# Fitting a minibinder to an AAA-type ATPase domain

The binder covers a surface where the two ends of its target, an ATPase AAA-type core domain-containing protein, come together. An N-terminal helix and the following loop offer nonpolar side chains, while the C-terminal stretch presents an acidic patch and exposed backbone.

Target sequence: MTEDKKELLFSYIKANVAPILVDFITSKDVKNAIVLPASISSNNLNGHYEETEFLPPQWLREILNSKDAKILVIDNIDSISKEEQLKFSELLEHRKISTFNLPDNCVIIVTAKNINKDTINEEIFSLLARI

Starting binder, 94 residues: MKLSKKDIKALEKLKKKIKKDPGIYARRIISFVKNALDVVKIYSKVGNPIAIKHALDEAKYYEKMSKKEIKDLPKFTKEVHKEIVKILKKLYKS

Predicted complex (target, then binder):
């Protein structure tokens, strides 16, 4: 990642304007990251019910229980179909999973190797701040 | 300083209005409003010139794209687009 792109990334994280769309990041570029592959199953993304109890997903529990601000990374969103990408729409637009809200200081980053009309759903793209 | 607190408030009100009734706005105008707000937030919270320029370039891109759709939209939507352009022009001096 170039120095100019690192500066953009840090500025957008600090502003926390919208979920950030970037082509690539490394663990050196961000700290306190929780990484979800785009292929994550619905149960692992949204949690599930056991009997009558809703069990939030483990990644969300980690964020909610942390004293430190976490960065949530959705990795390679272009690796799944445009239709499947819509599973992230509630999280990206409303910062919610079921009844649980993400902490206000949790920044969301979305990565994609190929960013164009053929690879990213237009509704998802409209929710993201591209750098 | 090129944007006032009044300009920031105006953009936030336009965003709320679009969210309240998104069916009357073209997707490109919604993207234009979102990118205009990104400029404002980066300007006010960060102030980094490289980041401001990038955010302005993104807003200009969506301004251009939304012009293609504005021809077919109601007069009200055209007025919203015009107001956003007016606010953003305050940042663009030559």

All structures and binding effects described here come from computational prediction, not laboratory measurement. Each design is compared with the parent sequence, the best so far, and its substitutions carry forward only if it improves on that parent.

## The binder's second and third helices

The sequence containing K34V+D38Y+V46A+E58A is predicted to bind more loosely. In the parent, binder Lys34 hydrogen-bonds to the backbone of target Leu128, and binder Glu58 pairs with target Arg130. Valine and alanine side chains can do neither, but the design has no reliable pose, so the cause is uncertain.

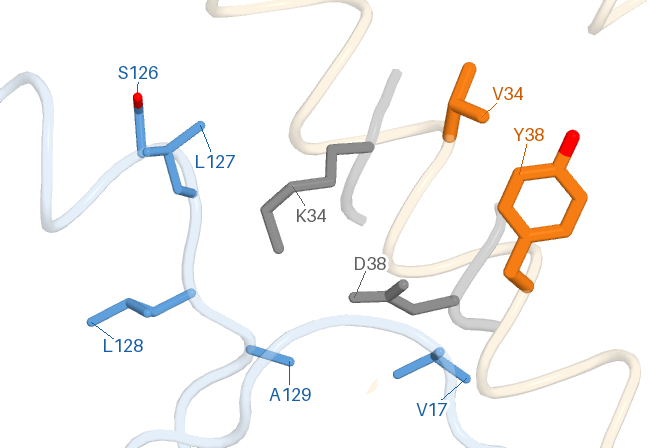
K34V+D38Y overlaid on the parent's pose near target Val17 and Leu128, with old side chains gray, new ones orange and target residues blue. Dashes in these pictures mark polar contacts in a single prediction; some don't hold up in repeat predictions, and the text doesn't count them.

Carrying R28Y+I42Q+E58D, the binder is expected to attach less firmly. Its placement is unclear. Polar glutamine may suit target Tyr12 and Ala15 less well than isoleucine does, and the shorter aspartate may struggle to reach target Arg130.

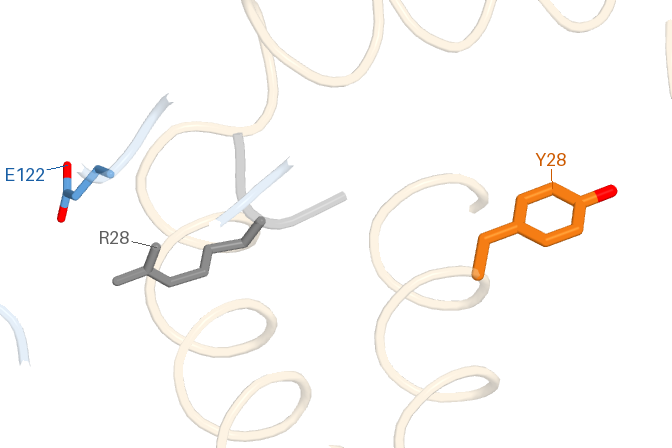
R28Y overlaid on the parent's pose beside target Glu122.

## The acidic patch and neighboring loops

Were the binder to take on R27Y, the predicted result would be improved binding. Binder Arg27 forms a salt bridge with target Glu122, whereas tyrosine lies against Glu122, Glu123 and Ser126 and hydrogen-bonds to Glu123. A broad ring with a polar tip plausibly covers this patch better. Binder Asn48 also gains a hydrogen bond to target Ser11, and this design becomes the parent sequence.

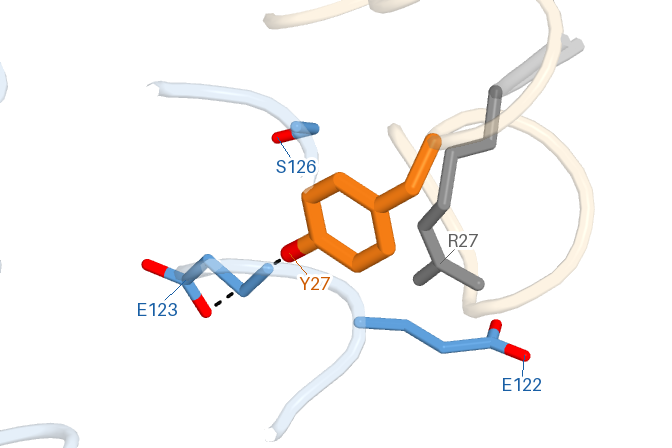
R27Y beside target Glu122, Glu123 and Ser126.

Following K34A+D38S+K45E+N48D, the modelled complex is much less stable. No dependable pose emerges. The substitutions remove two lysines that bond to target backbone and put an acid where binder Asn48 bonds to target Glu7, possibly causing repulsion.

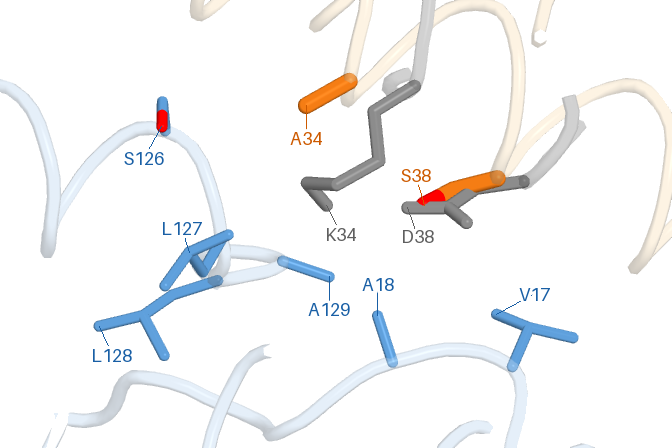
K34A+D38S near target Val17, Ser126 and Leu128.

Predicted binding with Y27M+R28Q+K34E+E58W worsens sharply. The new contacts cannot be read with confidence, but the design gives up the tyrosine hydroxyl and the charges that pair with target Glu122 and Arg130. Any of these losses could contribute.

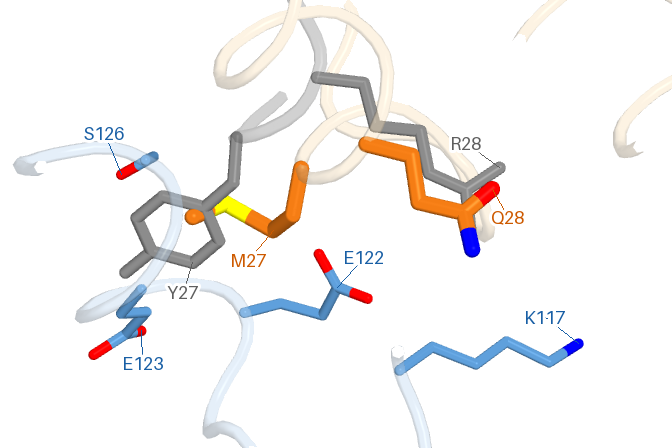
Y27M+R28Q near target Lys117, Glu122 and Glu123.

The sequence containing D38W is computed to bind more tightly. Binder Asp38 rests only on target Val17, while tryptophan also reaches Ala18, Leu128 and Ala129. The large ring probably suits these nonpolar loop residues better than a short acid does. Binder Lys34 trades its packing on target Leu127 and Leu128 for a bond to the Ser126 backbone. Trp38 joins the parent sequence.

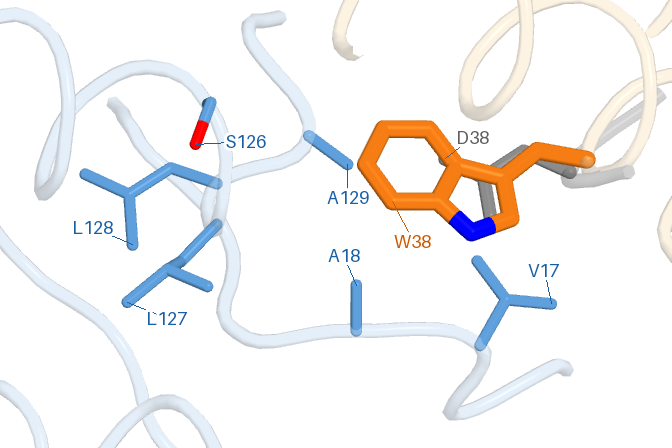
D38W among target Val17, Ala18, Leu128 and Ala129.

Carrying Y27H+S31N+N48Y, the binder is predicted to attach far less firmly. It cannot be placed reliably. Binder Tyr27 and Asn48 make hydrogen bonds at opposite ends of the site, so replacing both may loosen two anchors at once.

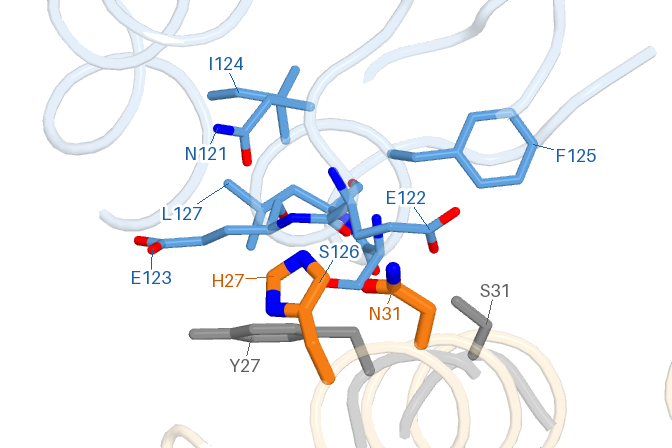
Y27H+S31N overlaid on the parent's pose near target Glu122, Glu123 and Ser126.

## The target's N-terminal helix and the interface edges

With K41Q+A51D, the expected result is a large loss of binding. In the parent, binder Lys41 lies on target Val17, and binder Ala51 grazes target Leu8, Ser11 and Tyr12. Burying an aspartate in that narrow space could be costly, though there is no trustworthy pose to confirm it.

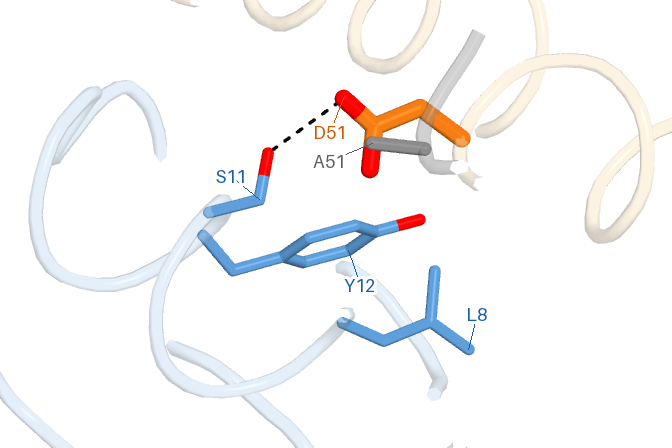
A51D beside target Leu8, Ser11 and Tyr12.

Following I42V, the predicted complex is far less stable. Binder Ile42 presses against target Tyr12, whereas valine only brushes Ala15. Valine is just one carbon smaller, which suggests that this parent depends on reaching the aromatic ring.

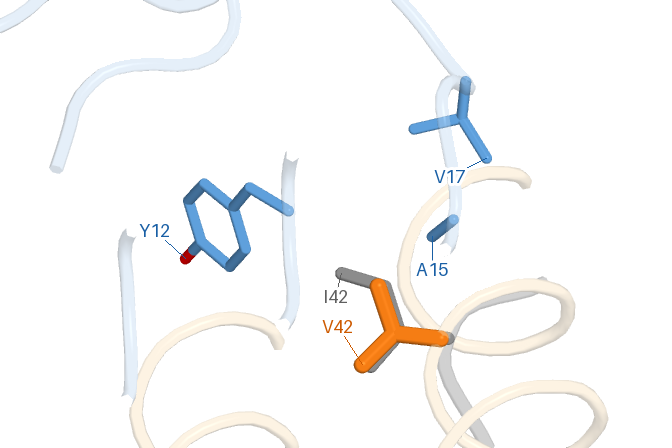
I42V near target Tyr12, Ala15 and Val17.

Computed binding with I24L+Y27E+A51G+Y62K worsens greatly. The pose is unresolved, leaving several possible causes. Binder Glu27 would face the acidic patch, glycine can weaken a helix, and Lys62 removes a ring that rests on target Phe125.

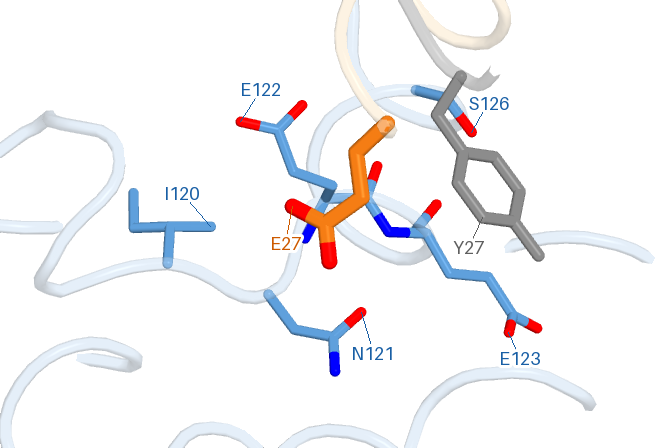
Y27E overlaid on the parent's pose near target Glu122 and Glu123.

The sequence containing V46Y+E58Y is predicted to bind much more loosely. Binder Val46 fits against target Ser11, Lys14 and Ala15, where tyrosine may be too bulky, and Tyr58 cannot keep the salt bridge to target Arg130. Without a credible pose, both explanations are tentative.

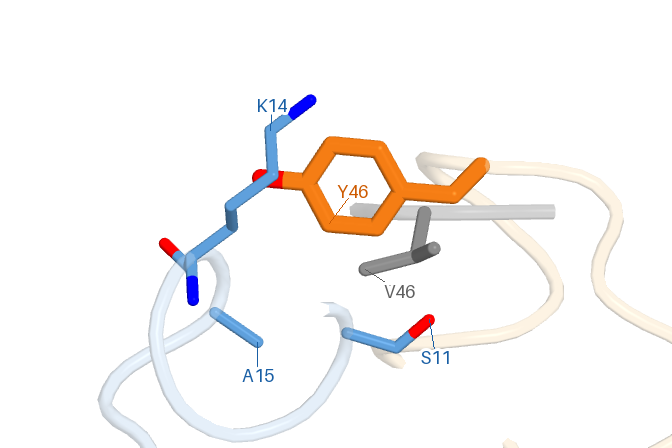
V46Y beside target Ser11, Lys14 and Ala15.

Carrying Y27R+K45V+Y62F, the binder is expected to attach about as firmly as before. Binder Arg27 recovers its salt bridge to target Glu122, Val45 exchanges contact with target Ala15 for packing on Lys14, and Phe62 stays on target Phe125. These contacts do not explain why losing Tyr27 has no net cost here.

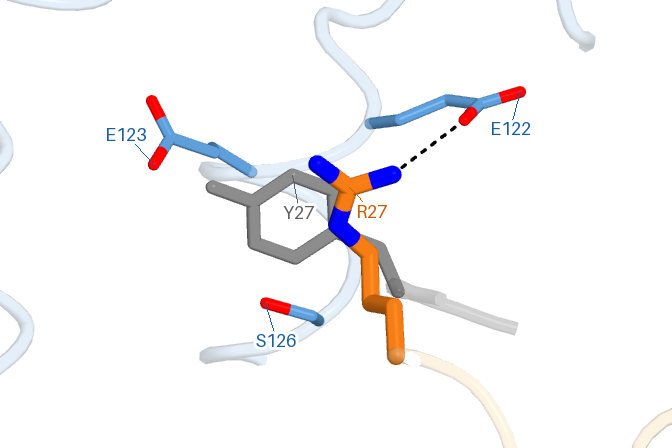
Y27R beside target Glu122, Glu123 and Ser126.

Were the binder to take on K45L, predicted binding would be essentially unchanged. Leucine loses lysine's hydrogen bond to the backbone of target Ala15 but still lies against that residue. The bond therefore seems dispensable when packing remains. The parent sequence keeps Lys45.

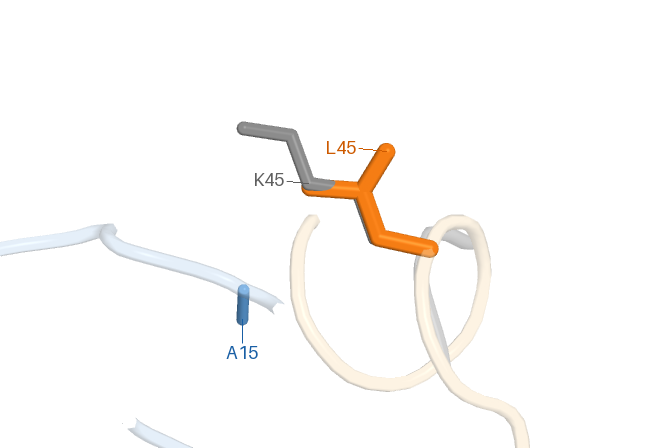
K45L beside target Ala15.

## Exposed target backbone and the binder's outer positions

Following K20N+K34R+K45R+D57E, the modelled complex is more stable. Binder Arg34 keeps lysine's bond to the target Ser126 backbone, adds one to its side chain and forms a salt bridge with target Glu93. Binder Arg45 bonds to the backbone of target Asn16 as well as Ala15. Positions 20 and 57 make no lasting target contact, so the arginines, with their branched hydrogen-bond donors, are plausible contributors, although neither is tested alone. All four substitutions carry forward.

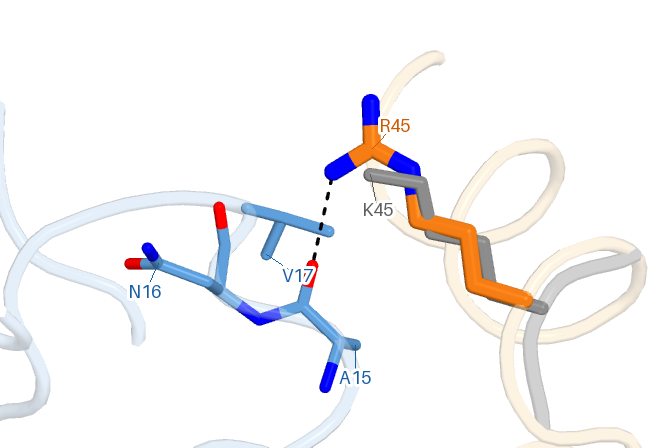
K45R beside target Ala15, Asn16 and Val17.

Predicted binding with H81Y+E83Q improves. Both positions lie in the binder's fourth helix, with no persistent target contact before or after, and binder Asn48 loses its packing against target Glu7. The contacts do not account for the gain. Both substitutions enter the parent sequence.

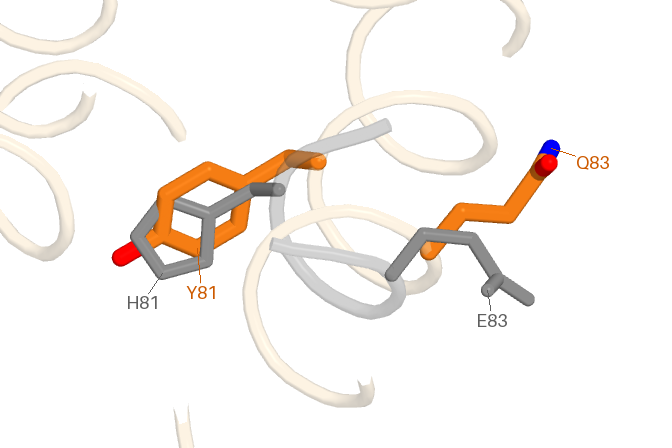
H81Y+E83Q, with no target residue near enough to be drawn.

The sequence containing W38R+I42V+Y62A is predicted to bind more tightly. Binder Arg38 retains tryptophan's packing on target Val17, Ala18 and Ala129 and adds hydrogen bonds to the backbone of Ser126, Leu127 and Leu128. Its long stem and polar tip may serve both kinds of surface. Binder Ala62 gives up only glancing contacts with target Phe125 and Arg130.

Binder Val42, unfavorable alone in an earlier parent, now keeps isoleucine's contacts with target Tyr12 and Val17, so its effect appears to depend on the surrounding sequence. All three substitutions are kept, and none can be credited separately.

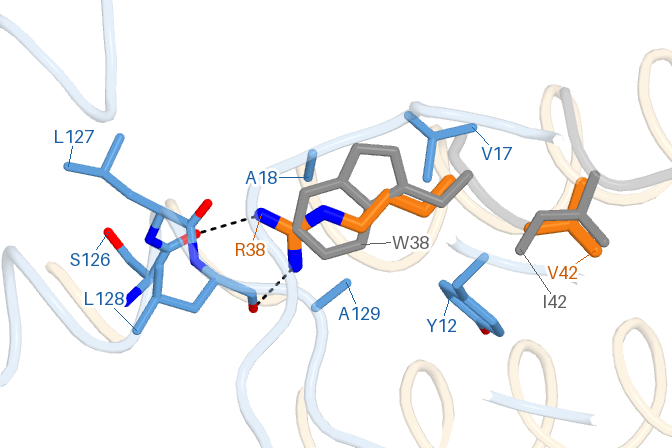
W38R+I42V near target Tyr12, Val17 and Ser126 through Ala129.

## The whole interface

This last design is the best overall, with predicted binding far better than at the start. It carries K20N+R27Y+K34R+D38R+I42V+K45R+D57E+Y62A+H81Y+E83Q.

Final sequence: MKLSKKDIKALEKLKKKIKNDPGIYAYRIISFVRNALRVVKVYSRVGNPIAIKHALEEAKYAEKMSKKEIKDLPKFTKEVYKQIVKILKKLYKS

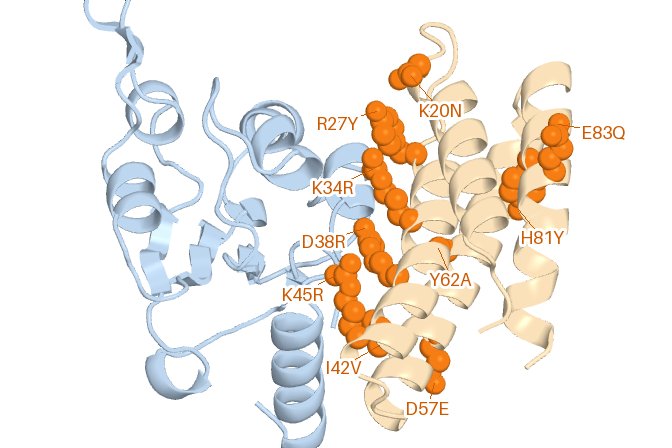
The final complex, with the target pale blue, the binder pale orange and side chains that differ from the start as orange spheres.

The predictions favor a binder whose second helix offers long hydrogen-bond donors around a nonpolar center. Arginines at binder positions 34, 38 and 45 suit target Glu93, Ser126 and the exposed backbone, although tryptophan also outperforms aspartate at 38 and leucine matches lysine at 45. Binder Tyr27 and Arg28 complement the acidic patch.

Against the target's N-terminal helix, the favored designs keep branched nonpolar side chains at 42, 46 and 50, with 42 reaching target Tyr12, plus a neutral polar Asn48 and a small Ala51. They also retain Glu58 opposite target Arg130, and His54, which is never varied, against target Leu8, Tyr12 and Ile131.

The predictions argue against acids at binder positions 27, 34, 45, 48 and 51, a bulky ring at 46, and replacement of Glu58. These warnings come from combined substitutions, so each is provisional.